What makes a better binder for CusF

The target is the Cu and Ag efflux protein CusF from Roseobacteraceae, possibly a single domain of it.

Target sequence: MKHFVFAAALALAAAPALADGHFADGTITKIDPQWNKLTIDHGPLANLDMPAMRMVFEVSESVAIDDLAEGDRISFAADRVNGKLTVVEMAR

Starting minibinder: NIIEILRKIVEVIEKAIDIKKGDEPYDDLADEFVDLHDEIKEEKPELDDVFDDFMNIFAMVASGNTENVEEKLQEAKEEYLEEE

Co-folded model of the target and the binder:
């Protein structure tokens, strides 16, 4: 009986790998610095219930875009800020 | 012609409303949106805010939040297209 309970507890502890579910992979297809926007061909955005697609995002002032190039693969977090799709974190 | 570009944007959103979330055609519709964004920037770059309003409506449809989408789309059409 003790093995049954132990296995259930381990399954719950594995759940932290999906932290908030707001990070996704994507490829930058266009950079528009005059509008502070990126076009990203991204995988699913679970926190926004959006499927994989190419979409235009605003960029948070906390995210630097000066050293990005078209074709860069990134990992990013998106959220709605003032009703607009916004990149709020980025990792390369 | 900016009016033609905006009418095409409305057509993309209307097609998206008919498609369930996660269906394959969303990639094609999103590609059309991005291309139309480029056309707006070439024709009348000061209207990027207008594109944002339509893009937010499209994003609502893509996320399955369709409760008020048709009303919001109609309001945007009346505000920016003025005819029809």
């Amino acid at each position: 009986m003790k093995h049954f309970v132990f296995a259930a507890a381990l399954a719950l502890a594995a759940a932290p790998a999906l932290a908030d579910g707001h990070f996704a992979d994507g490829t930058i297809t266009k950079i528009d610095p005059q509008w502070n926007k990126l076009t990203i061909d991204h995988g699913p955005l679970a926190n926004l219930d959006m499927p994989a697609m190419r979409m235009v995002f605003e960029v948070s002032e906390s995210v630097a875009i000066d050293d990005l190039a078209e074709g860069d693969r990134i990992s990013f977090a998106a959220d709605r800020v003032n009703g607009k799709l916004t990149v709020v974190e980025m990792a390369r | 012609n900016i009016i033609e570009i905006l009418r095409k944007i409305v057509e993309v959103i209307e097609k998206a409303i008919d498609i369930k979330k996660g269906d394959e055609p969303y990639d094609d519709l999103a590609d059309e949106f991005v291309d139309l964004h480029d056309e707006i920037k070439e024709e009348k770059p000061e209207l990027d805010d207008v594109f944002d309003d339509f893009m937010n409506i499209f994003a609502m449809v893509a996320s399955g939040n369709t409760e008020n989408v048709e009303e919001k789309l109609q309001e945007a059409k009346e505000e920016y297209l003025e005819e029809e």

All structures and effects here are computed, not measured, with each effect drawn from a comparison of predicted interfaces.

1. Q: What do D38->R and D52->I do to the starting binder? A: They are predicted to weaken binding greatly and are discarded. In helix 2, D38 forms a salt bridge with target K30, while D52 in helix 3 pairs with target K37 and K84. The variant cannot be placed reliably, perhaps because these lysines lose their acidic partners and K30 now faces a positive charge.

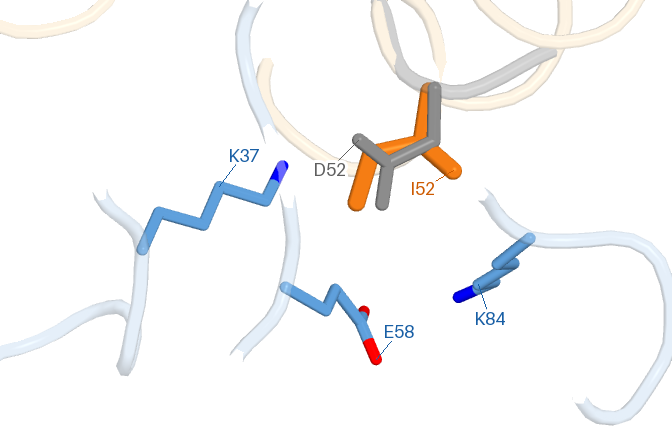
D52->I overlaid on the earlier pose near target K37, E58 and K84, with the old side chain gray, the new one orange and target residues blue. Only one of the repeated predictions is pictured each time, with dashes for its possible hydrogen bonds; a bond that most other predictions lack is treated as absent in the text.

2. Q: How does the binder respond to A59->S and M60->L in helix 3? A: Predicted affinity increases, and both substitutions enter the best design so far. A59 rests against target L85, whereas S59 hydrogen-bonds to target R80 through backbone and side chain. L60 lies against R80, which M60 only grazes, and binder S63 also gains a hydrogen bond to it. Engaging this arginine probably explains the pair's gain.

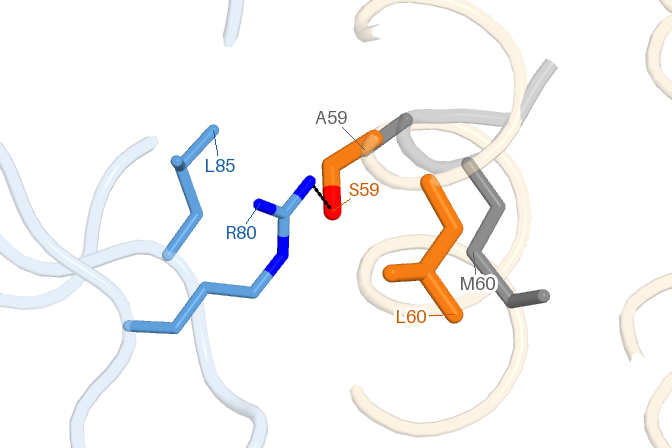
A59->S and M60->L with target R80 and L85.

3. Q: What is the effect of K41->T in helix 2? A: It is predicted to be tolerated, without benefit, and is not kept. K41 forms a salt bridge with target D32 and touches target W35, but sits near the like-charged target K30. The shorter threonine makes no lasting contact, so lost attraction and relieved repulsion may cancel.

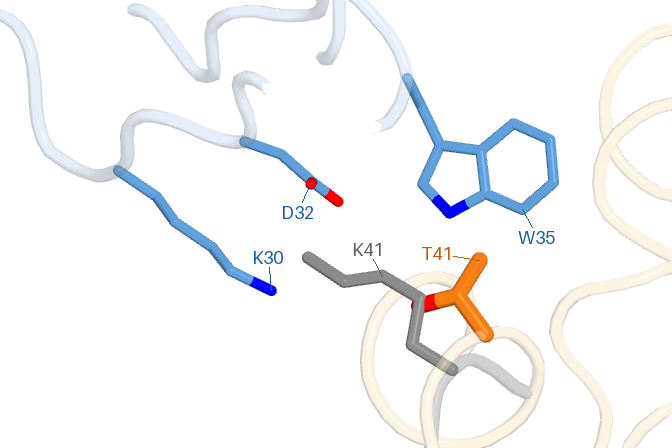
K41->T with target K30, D32 and W35.

4. Q: How do M55->T and L60->Y fare in the binder's helix 3? A: Predicted affinity stays about level, and neither is adopted. Binder M55 nestles against target M55 and V56, which threonine only brushes. Y60 touches target R80 as leucine does. Binder S63 loses its bond to R80, but new contacts from binder V34 and F58 may compensate.

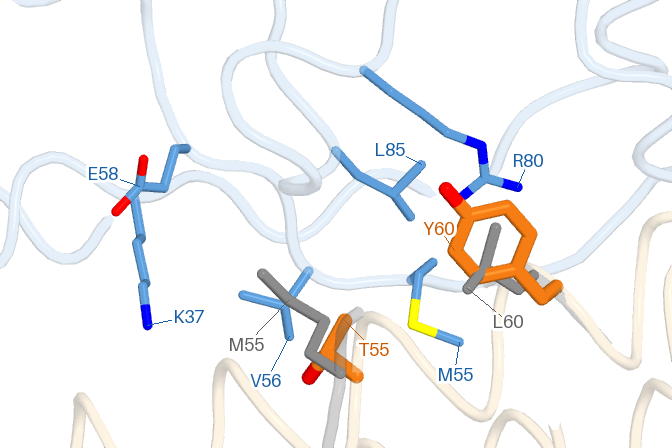
Binder M55->T and L60->Y with target K37, M55, V56, E58, R80 and L85.

5. Q: What follows from V34->T, K41->R, D52->P and S59->N together? A: The set is predicted to be severely damaging and is dropped. No dependable pose emerges. It alters the valine lying against target T39, R54 and M55, and the partners of target D32, K37, K84 and R80. Proline could also disrupt helix 3, but no single substitution can be blamed.

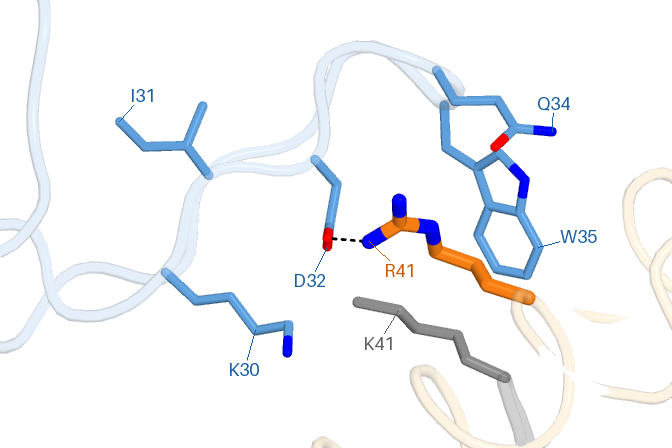
K41->R with target K30, I31, D32, Q34 and W35.

6. Q: What happens with A30->G in helix 2 and N56->S in helix 3? A: The variant performs about equally in silico and is set aside. Glycine gives up most of alanine's contact with target M53. Serine retains asparagine's hydrogen bond to the backbone of target G83, but not its packing against G83 and K84. Binder F58 now reaches M53, possibly offsetting the losses.

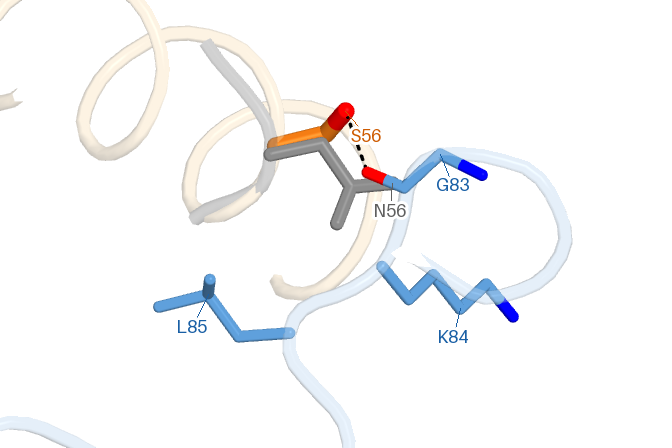
N56->S with target G83, K84 and L85.

7. Q: What does A62->E in helix 3 do on its own? A: It is predicted to impair binding severely, so alanine stays. A62 sits against target M50 and M53, and with glutamate the complex cannot be modelled with confidence. A larger, charged side chain probably fits poorly against these nonpolar methionines.

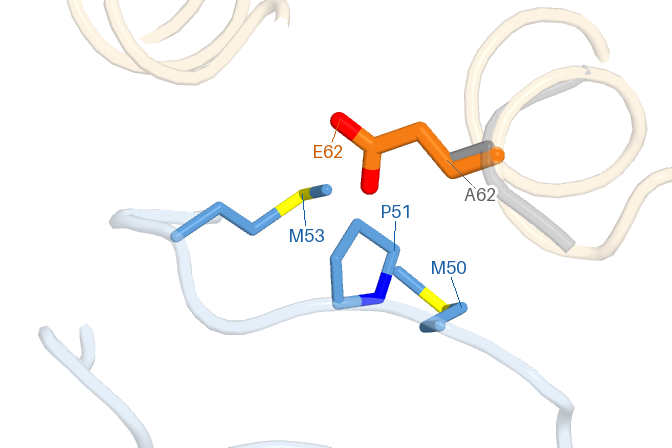
A62->E overlaid on the earlier pose near target M50, P51 and M53.

8. Q: How does the binder do with A30->W, D35->Y, D52->N and M55->V? A: It underperforms by a wide margin in silico, and none is kept. W30 still touches target M53, but Y35 loses aspartate's salt bridge to target R54. N52 trades salt bridges with target K37 and K84 for hydrogen bonds to K37 and E58. Valine hardly reaches target M55 and V56. Lost charge pairing and looser packing may both contribute.

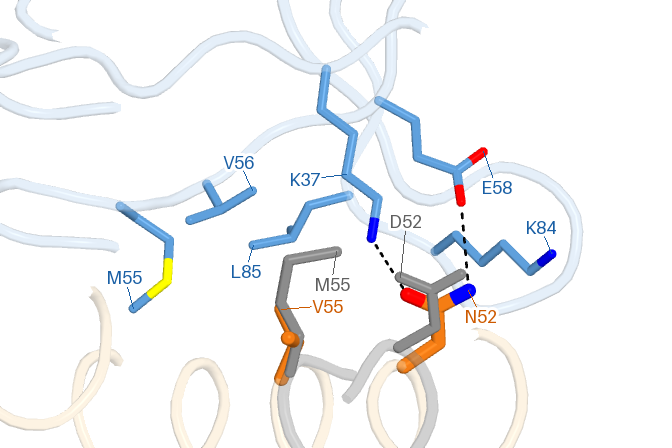
Binder D52->N and M55->V with target K37, M55, V56, E58, K84 and L85.

9. Q: What comes of D31->P in helix 2 and S63->D in helix 3? A: Predicted affinity decreases sharply, and both are discarded. D31 pairs with target R54, while S63 hydrogen-bonds to target R80 and touches target D49. The variant has no trustworthy pose. Proline may distort the helix as it removes a salt bridge, and aspartate may be repelled by D49.

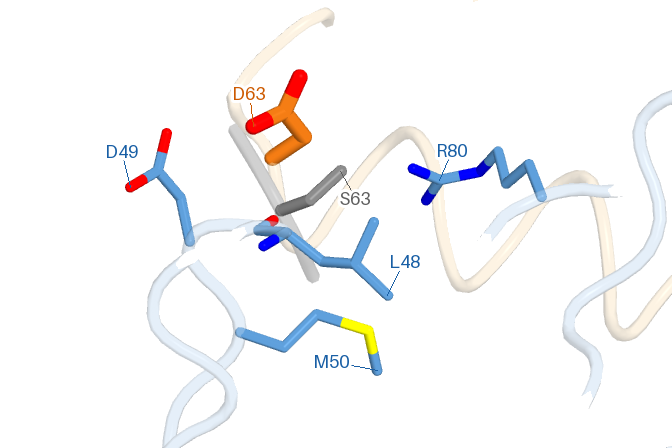
S63->D overlaid on the earlier pose near target L48, D49, M50 and R80.

10. Q: What is the result of V34->P, P45->Y, D48->Y and S59->T? A: Together they are predicted to weaken binding and are not retained. At binder position 34, proline keeps contact with target R54 but loses T39 and M55. Both tyrosines touch target W35, yet P45's backbone hydrogen bond to it disappears, as does D48's salt bridge to target K37. T59 preserves the bonds to target R80, so the cost probably lies elsewhere.

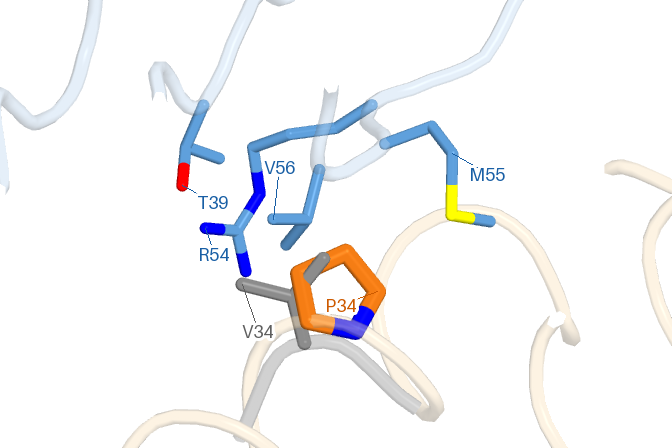
V34->P with target T39, R54, M55 and V56.

11. Q: How does D52->Q alone affect the binder? A: It is predicted to be tolerated, with no clear gain, so aspartate remains. Glutamine replaces the salt bridges to target K37 and K84 with a hydrogen bond to K37, and carries no charge to repel target E58. A negative charge here thus appears dispensable, suggesting that its loss alone does not explain trials 1, 5 and 8.

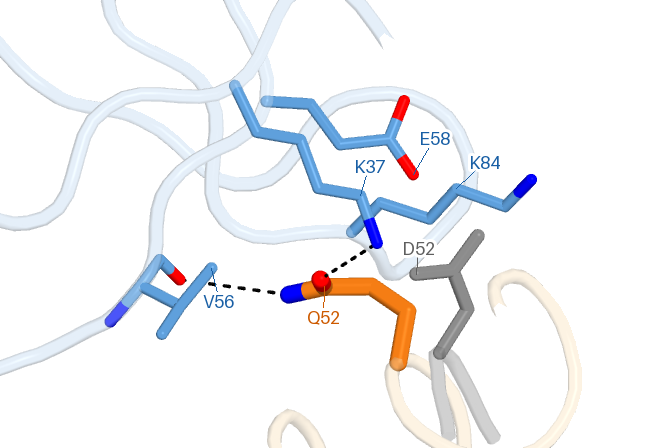
D52->Q with target K37, V56, E58 and K84.

12. Q: What do Y26->R in helix 2 and D48->F in helix 3 bring? A: They are predicted to impair binding and are dropped. Arginine loses tyrosine's contact with target M53. Phenylalanine lies against target W35 and K37 but cannot form aspartate's salt bridge. As in trial 10, a ring may be a poor exchange for this acid, though neither trial isolates it.

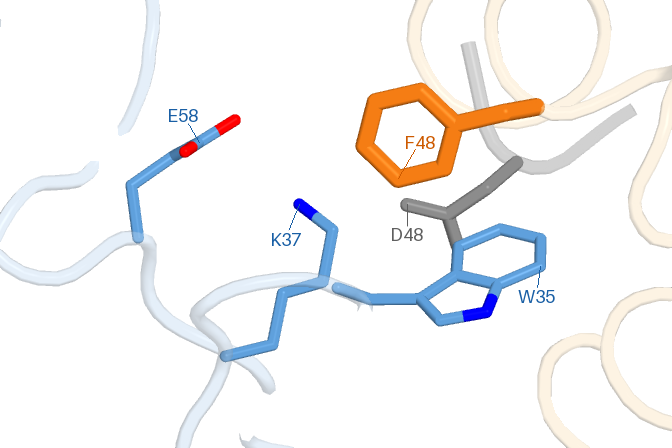
D48->F with target W35, K37 and E58.

13. Q: What happens when the binder takes N56->V? A: It outperforms the best design so far in silico and is carried forward. Valine loses the hydrogen bond to the backbone of target G83 while still fitting against G83 and K84. Binder D52 gains packing against K84, and binder K21 bonds to the backbone of target D49. A compact nonpolar side chain may seat the helix better, although the contacts do not settle this.

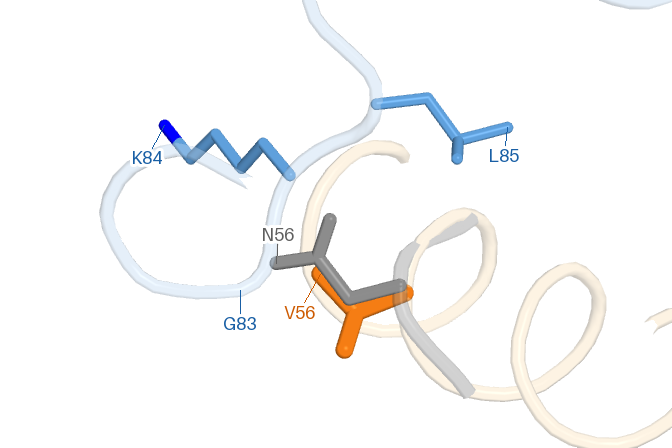
N56->V with target G83, K84 and L85.

14. Q: How do P45->G and D52->G in helix 3 fare? A: Predicted affinity decreases, and neither is kept. G45 scarcely reaches target W35, against which proline rests. G52 loses the salt bridges to target K37 and K84 and, unlike glutamine, offers no replacement hydrogen bond. Glycine's flexibility may also loosen the helix.

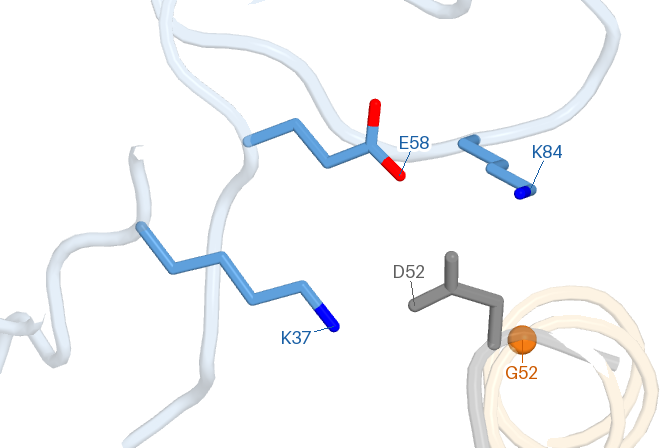
D52->G with target K37, E58 and K84.

15. Q: What is the effect of D48->E with K72->E? A: Predicted binding is essentially unchanged, and the pair is not adopted. Glutamate at binder position 48 preserves the contact with target W35 and the salt bridge to K37, and its longer chain also lies against that lysine. Position 72, in helix 4, has no persistent target contact with either residue.

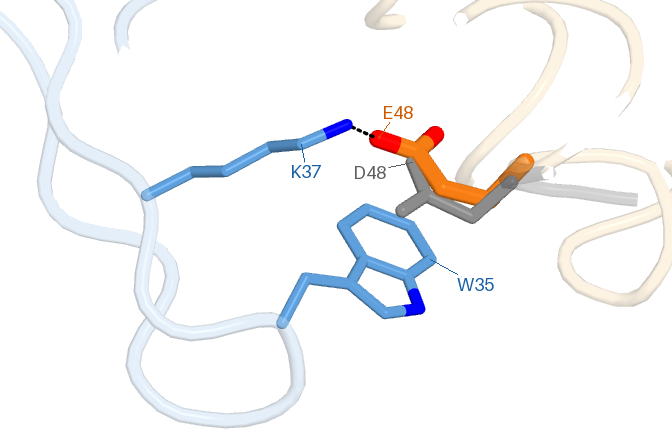
D48->E with target W35 and K37.

16. Q: What if the binder combines D48->E with M55->H? A: The pair is predicted to strengthen binding and joins the best design so far. E48 behaves as in trial 15, and histidine touches target V56 as methionine does. Comparing the two trials points toward H55, but it is never tested alone. The contacts do not explain the gain, and binder F33 and V34 even lose touch with target M55.

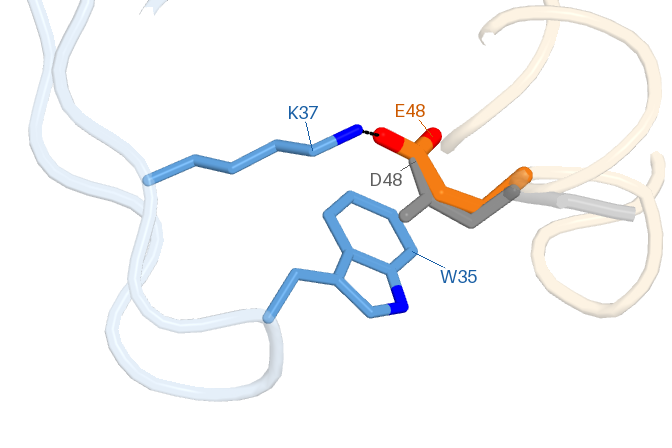
D48->E with target W35 and K37.

17. Q: What results from N1->S, K41->T, E75->K and E82->G? A: They are predicted to be advantageous, and all are kept. T41 gives up the salt bridge to target D32, but stays against W35 and replaces repulsion from target K30 with a hydrogen bond. The other positions, in the binder's end loops and helix 4, make no sustained target contact. Since K41->T alone is neutral in trial 3, the gain may depend on these or on earlier substitutions.

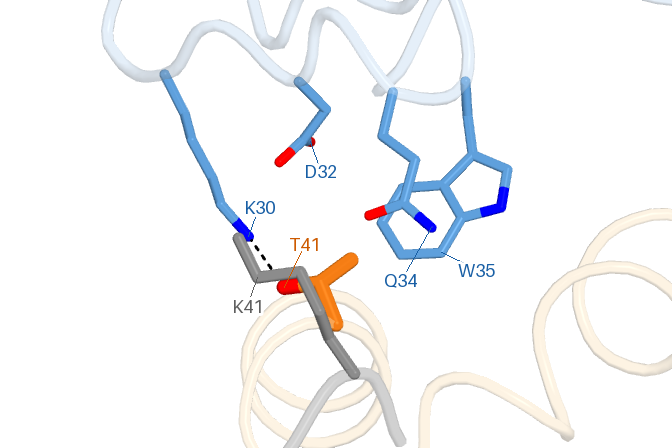
K41->T with target K30, D32, Q34 and W35.

The best design overall combines the substitutions of trials 2, 13, 16 and 17. It far outperforms the starting binder in silico, and its interface is predicted with confidence.

Final minibinder: SIIEILRKIVEVIEKAIDIKKGDEPYDDLADEFVDLHDEITEEKPELEDVFDDFHVIFSLVASGNTENVEEKLQKAKEEYLGEE

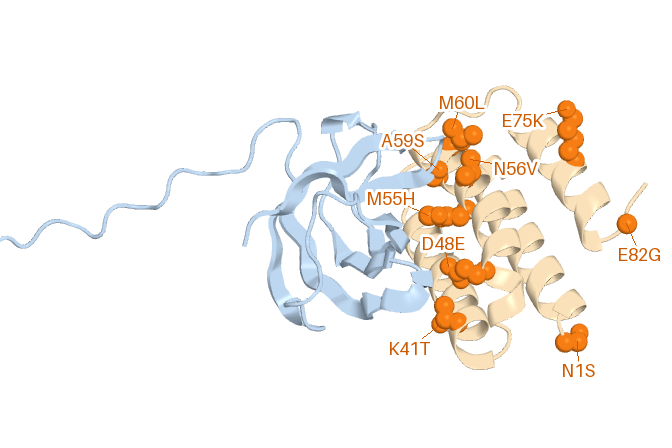
The final complex, with the target pale blue, the binder pale orange and side chains that differ from the start as orange spheres.

What does CusF want from a binder? The predictions favor an interface carried by helices 2 and 3, with acids facing the target's basic residues: binder D31 and D35 at R54, D38 at K30, and E48 and D52 at K37, with D52 also reaching K84. Neutral glutamine serves about as well at position 52. Small hydroxyl side chains suit binder positions 59 and 63, which bond to target R80, and position 41 beside target K30.

For packing, the predictions favor binder Y26 and A30 against target M53, and F33, V34 and F58 against target M55. Binder P45 rests on target W35. Binder H37 and H55 meet target V56, and in the final model H55 also bonds to its backbone. Valine is favored at binder position 56, and alanine at 62.

The clearest thing to avoid is glutamate at binder position 62, beside the target's methionines. Variants with new prolines in the binding helices, arginine at 38, aromatic rings at 48, aspartate at 63, or glycines at 45 and 52 are also predicted to bind less well, although each of these is seen only alongside other substitutions.